Design review of a minibinder against an EthD family reductase

The binder covers a helical stretch and the neighbouring strands of an EthD family reductase from Exilibacterium tricleocarpae, a surface that mixes hydrophobic side chains with charged, mostly acidic ones. The starting design is a 91-residue minibinder that lays two helices across it. All structures and binding outcomes here are computed, and none comes from measurement.

Target sequence: MVRITTLYQNTEGAHFDFDYYVDTHLELIRQRMEGAGLVGMEVIKGMSNPDGSPAEHLCIFHIYFTTLEAGLRGIEQHGEEFAADIVNYTNIEPQVQIGAVVHRYTAS

Starting binder sequence: QEEEEEEEEEEEKEEKLILLFQRVIRIWLKFSRLVREAREAPSEGPGKDSKKSAAAREYAEKYLEKAAERFRREMREAREEFEELEEEEED

Predicted complex (target, then binder):
Amino acid sequence: MVRITTLYQNTEGAHFDFDYYVDTHLELIRQRMEGAGLVGMEVIKGMSNPDGSPAEHLCIFHIYFTTLEAGLRGIEQHGEEFAADIVNYTNIEPQVQIGAVVHRYTAS
Amino acid sequence: QEEEEEEEEEEEKEEKLILLFQRVIRIWLKFSRLVREAREAPSEGPGKDSKKSAAAREYAEKYLEKAAERFRREMREAREEFEELEEEEED
């Protein structure tokens, strides 16, 4: 299982429309990727640091695929549409990190 | 010795797949930047010069068309490279 993480940095003048992102952008991803190796998605809204300063990232997004190949096909087949939608929810240039999930525990 | 050679081949294939994925992500990020830049095409200074505004929108649309075509071409090249890696595994 692999994870692709998208980071939206909290820079001056940055904005992020969480309602559009959750209701429209993630729904688009789900409709395109469901049944094609999509395991799950998580949207994380940044909270203030312990010292009260603003979070470094307004939003952190995680998307999980069964294999690296599934993620690659998804971006190849649908990435144009996903990228074109970014302007509808943010002015932040995304940063991307790829990782292998080496362990996962979910409490019931 | 034969086990070491098999492990090296597996590592090389995995490295190629990871590099291909990184390339796909870079192509995607570049396209997303071009879309954002086209949205930031200069608003006309007066805001009422419709001829300048129309010319700027036309330029941005052509720019986006070329960016999308490049994105599709580069993604197709990446997919072809991915398919070659899968064929090597079957043989």

Each mutant is made from the running best and compared with it, and changes always refer to binder residues.

1. F21L changes a first-helix phenylalanine that touches target I4, L68, G71, L72, I75 and I98. For this binder, F21L is predicted to help binding, and it is carried forward. Leucine keeps target I4, L72 and I98, while binder I18 picks up target L68 and binder I25 reaches target I4 and I75. The smaller side chain may let its neighbours settle onto this hydrophobic patch.

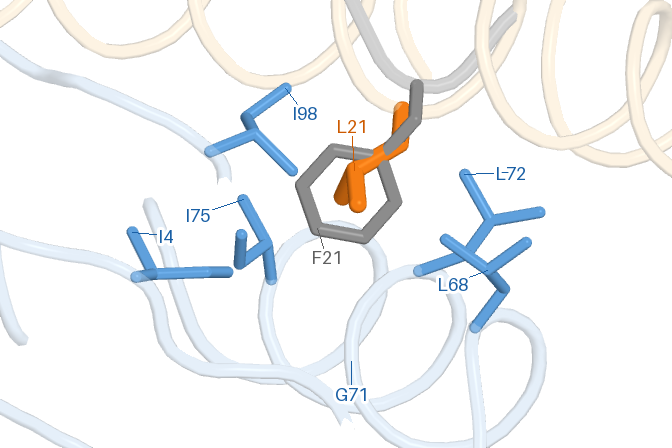
F21L, with the old side chain in gray, the new one in orange, and target I4, L68, G71, L72, I75 and I98 in blue. Throughout, dashed lines are the polar contacts of just the one model drawn; only those that persist from model to model count as bonds in the text.

2. L17F replaces a first-helix leucine resting against target L68 and E69. Introduced into the binder, it compromises predicted affinity and is dropped. The ring touches the same residues, so the contacts do not explain the loss.

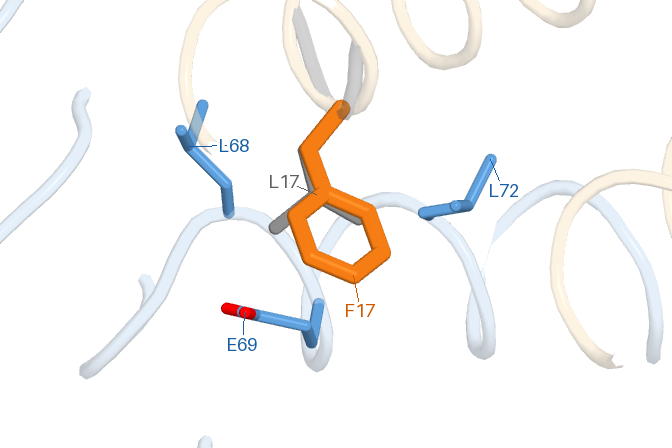
L17F beside target L68, E69 and L72.

3. L20F and R36K both alter the first helix. Binder L20 touches target L72, while binder R36 lies along target I86, V87, N91, I92 and E93, forming a salt bridge with the last. The mutant's predicted binding parallels the running best, and neither change is kept. Phenylalanine stays on target L72, and lysine trades the arginine's contacts for a hydrogen bond to the backbone of target N91. The salt bridge may be dispensable, unless the changes offset each other.

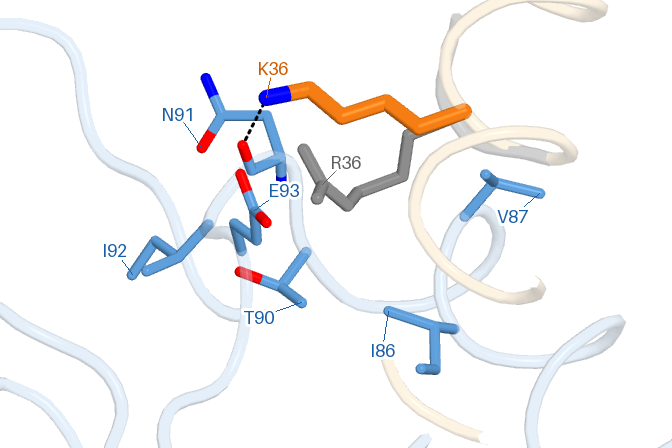
R36K with target I86, V87, T90, N91, I92 and E93.

4. F82A removes a second-helix ring that covers target E69, L72 and R73. The model expects binding to fall, so phenylalanine stays. Alanine only grazes target L72, and binder L21 loses that residue. The ring probably supplies nonpolar cover that a methyl group cannot.

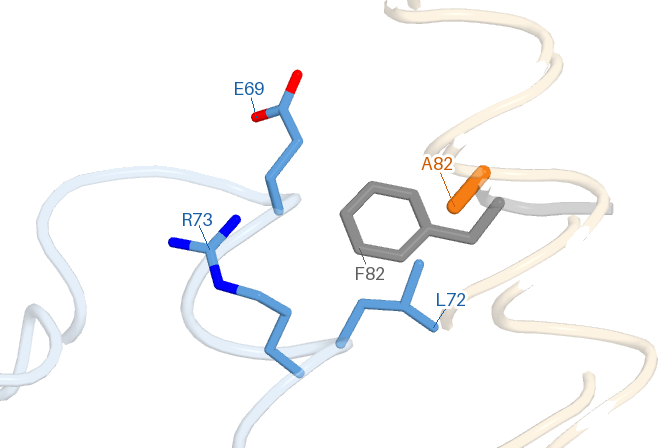
F82A facing target E69, L72 and R73.

5. S32A changes a first-helix serine touching target A83 and I86, and D91Q changes the binder's last residue, which has no lasting target contact. Together they are predicted to help binding, and both are carried forward. Alanine only brushes the serine's partners and glutamine remains free, but binder W28 gains target I86 and binder R79 pairs with target E69. Removing a hydroxyl from a nonpolar spot, stabilizing the helix or shedding negative charge could each contribute, and neither change can be credited alone.

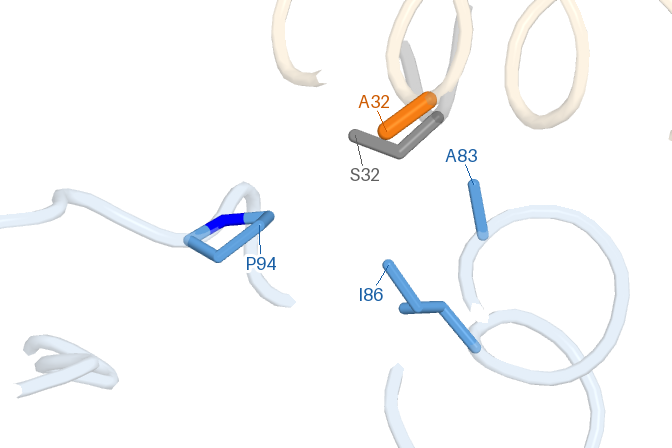
S32A near target A83, I86 and P94.

6. L20F, over target L72, now comes with F71S, which replaces a second-helix ring lying on target G79 and E80. Predicted affinity is conserved, and the running best stands. Binder F20 still meets target L72, while serine makes no stable target contact. This suggests that the ring at binder position 71 is not essential, although compensation is possible.

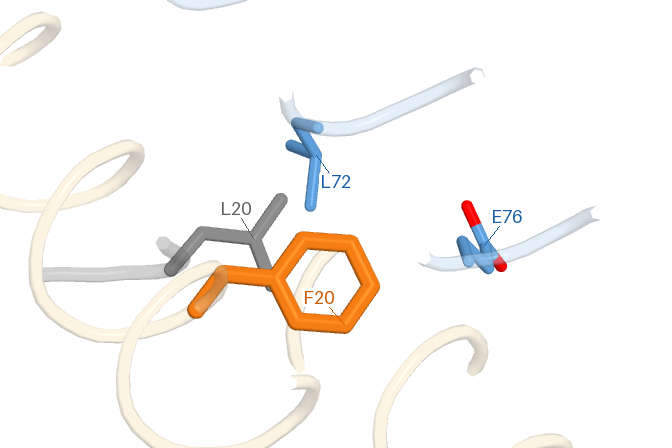
L20F beside target L72 and E76.

7. F31K puts lysine in place of a first-helix phenylalanine that contacts target E80 and A83. The mutant's modelled binding falls far short of the running best, and it is discarded. Lysine forms a salt bridge with target E80, but both it and binder W28 lose target A83. An exposed charge pair is probably a poor substitute for the ring's broad nonpolar face.

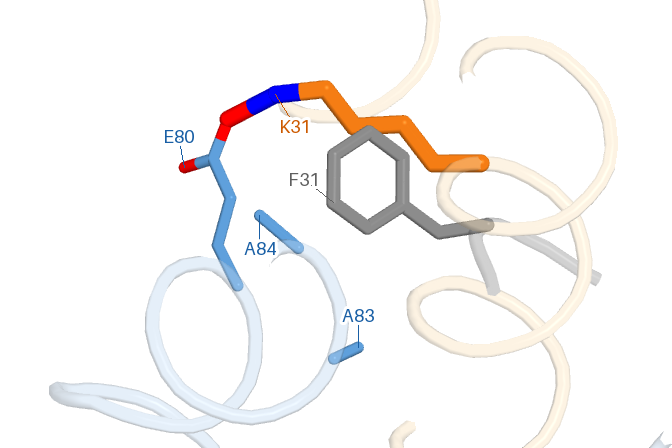
F31K with target E80, A83 and A84.

8. I18L rearranges a first-helix side chain that touches target L68. The model expects binding to hold, and isoleucine is retained. Leucine additionally reaches target I98, while the second helix loses a contact with target E76 and its salt bridge to target E69. The two similarly sized hydrophobic residues appear interchangeable here.

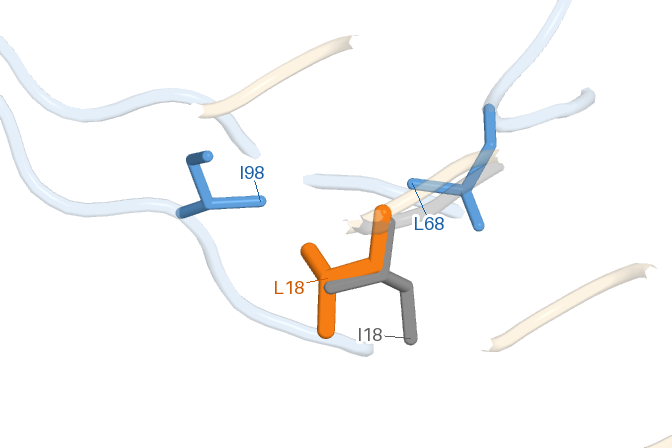
I18L next to target L68 and I98.

9. W28V replaces a first-helix tryptophan that spans target I75, G79, A83, I86 and P94 and hydrogen-bonds to the glycine's backbone. It comes with A78V, at a second-helix position without a persistent target contact. The pair is predicted to be binding-neutral and is not kept. Binder V28 touches only target G79, and binder V78 skims target L72. The contacts do not explain why so much lost packing is tolerated.

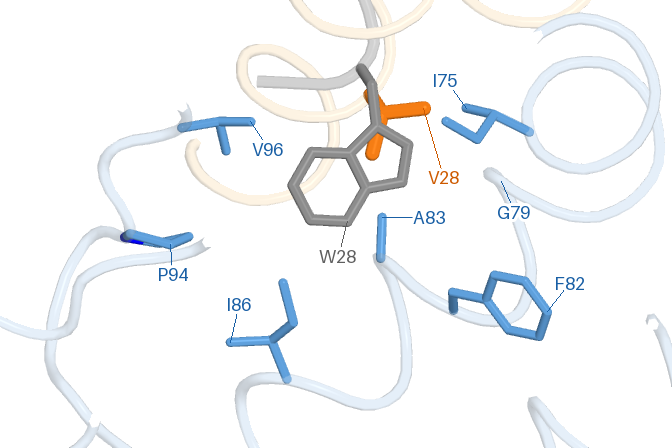
W28V among target I75, G79, F82, A83, I86, P94 and V96.

10. D49G changes a loop aspartate that does not engage the target. Introduced into the binder, it leaves computed affinity about the same and is not adopted. Glycine makes no lasting contact either, as fits a position away from the interface.

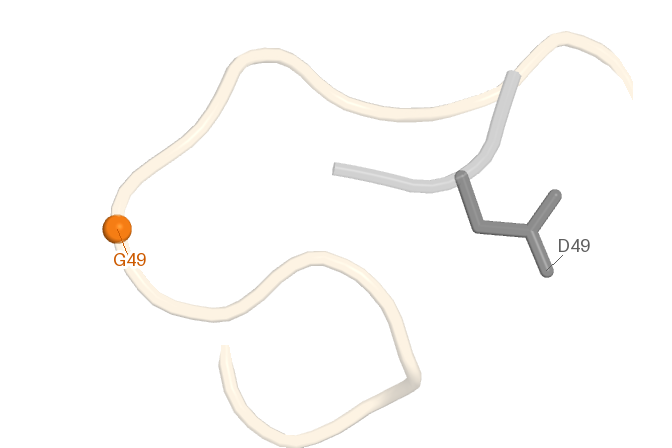
D49G, with the old binder laid onto the new pose and no target residue near enough to draw.

11. L29E replaces a first-helix leucine against target P94 and V96, while A68L enlarges a second-helix alanine that just reaches target E80. The mutant is predicted to underperform the running best by a wide margin and is dropped. Glutamate touches target V96 and hydrogen-bonds to its backbone but loses target P94, and the new leucine rests on target E80. Placing a charge against a nonpolar patch is a plausible cost, though neither change is tested alone.

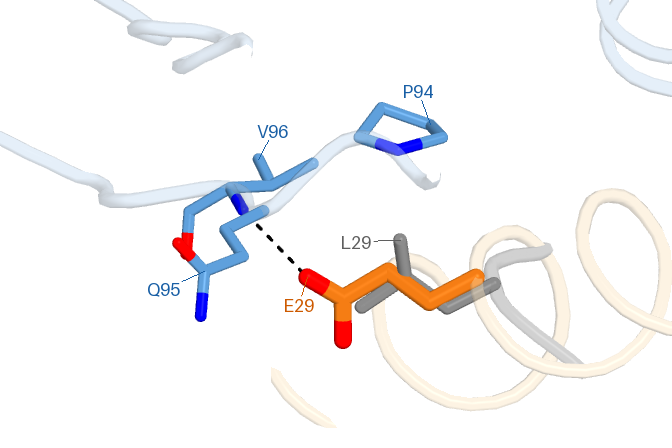
L29E beside target P94, Q95 and V96.

12. R39K exchanges a first-helix arginine that leans on target V87. The model expects binding to hold, and arginine stays. Lysine preserves both the contact and the positive charge, which probably makes it an adequate substitute.

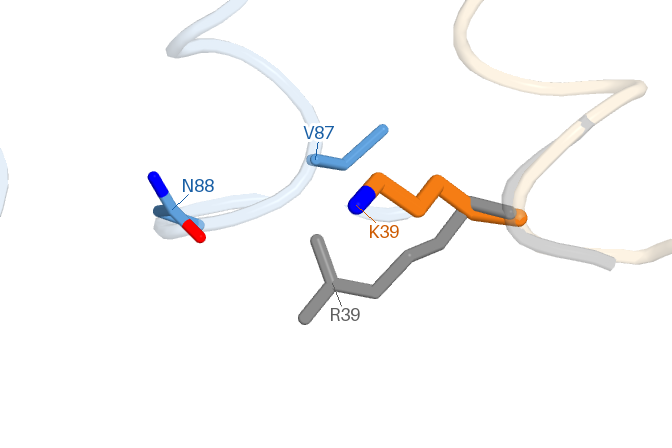
R39K near target V87 and N88.

13. V35L lengthens a first-helix side chain sitting on target A84. For this binder, the change is predicted to hinder binding and is rejected. Leucine adds target A83, while binder R79 loses its salt bridge to target E69. Extra bulk against these small target residues may shift the binder, but the contacts give no clear cause.

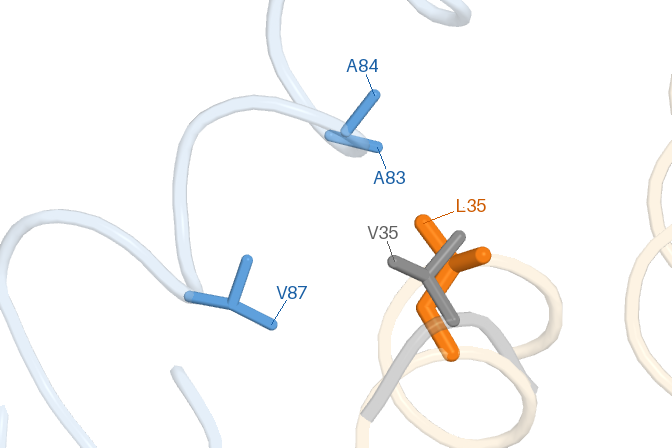
V35L with target A83, A84 and V87.

14. L17M and I25W alter the first helix, where the leucine touches target L68 and the isoleucine meets target I4, V96 and I98. Together they severely compromise predicted affinity, and neither is kept. Methionine scarcely reaches target L68. Tryptophan adds target I75, but binder L20 and L21 lose target L72, and binder I18 loses target L68. The large ring may wedge the helix away, although its effect cannot be separated from the methionine's.

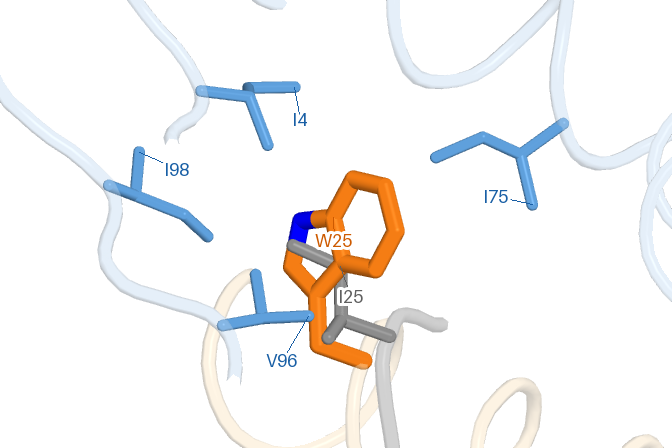
I25W among target I4, I75, V96 and I98.

15. V24A trims a first-helix valine in contact with target L72 and I75. The mutant's expected binding matches the running best, which stays unchanged. Alanine touches both only lightly, suggesting that the surrounding hydrophobic residues provide enough packing.

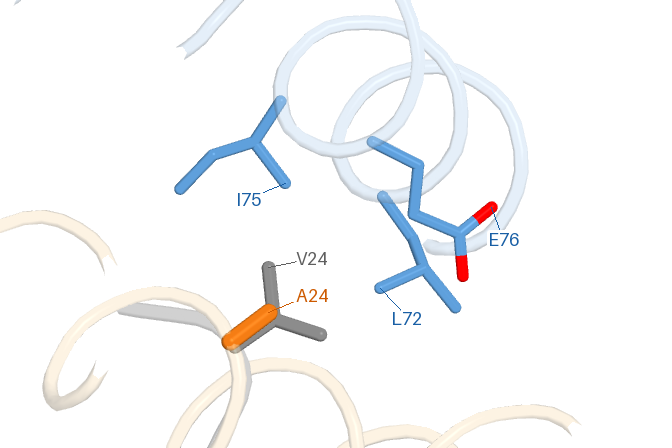
V24A facing target L72, I75 and E76.

16. L20A and F31A shorten two first-helix side chains, the leucine on target L72 and the phenylalanine on target E80 and A83. The model expects binding to fall sharply, and the pair is discarded. Binder A20 still contacts target L72, whereas binder A31 loses target E80 and hardly meets target A83. Loss of the ring would fit the F31K result, though L20A may share the cost.

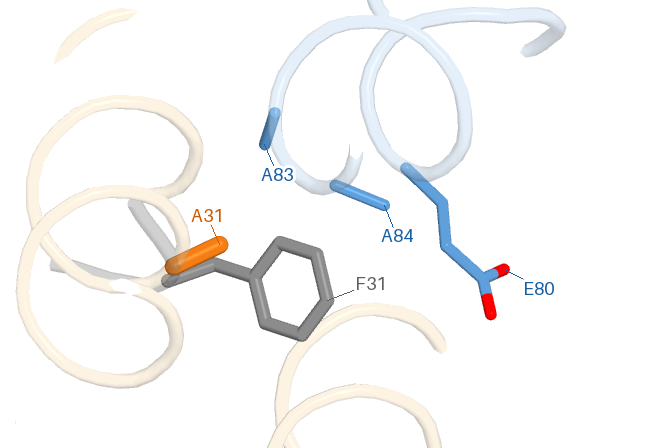
F31A with target E80, A83 and A84.

The overall best is mutant 5, which carries F21L, S32A and D91Q. Its predicted binding is far better than that of the starting design, and its interface is modelled with confidence.

Final binder sequence: QEEEEEEEEEEEKEEKLILLLQRVIRIWLKFARLVREAREAPSEGPGKDSKKSAAAREYAEKYLEKAAERFRREMREAREEFEELEEEEEQ

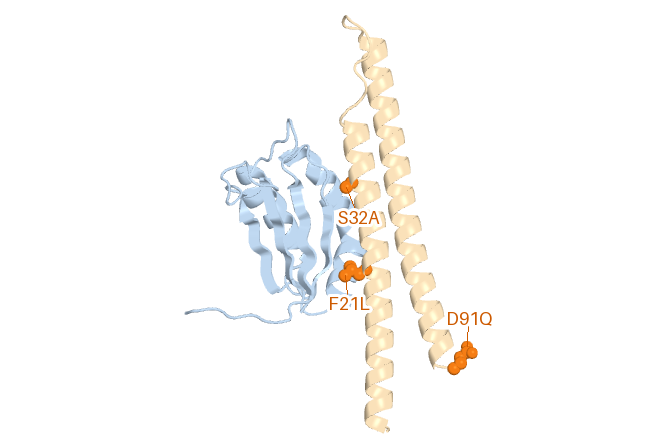
The whole final complex, with the target pale blue, the binder pale orange and the side chains that differ from the start as orange spheres.

The predictions favor a first helix that lays medium-sized aliphatic side chains, at binder positions 17, 18, 21, 25 and 29, across target I4, L68, L72, P94, V96 and I98. They also favor phenylalanine at binder position 31, over target E80 and A83, valine at binder position 35, and S32A together with D91Q. On the second helix, phenylalanine is preferred to alanine at position 82, although it is not a steady contact in the final model.

Binder positions 18, 24, 39 and 49 tolerate the single changes tried, while tolerance at 20, 28, 36, 71 and 78 is seen only in paired changes. The predictions argue against extra bulk at binder positions 17 and 35, against removing the rings at 31 and 82, even for a salt bridge at 31, and, less certainly, against tryptophan at 25 or a negative charge at 29.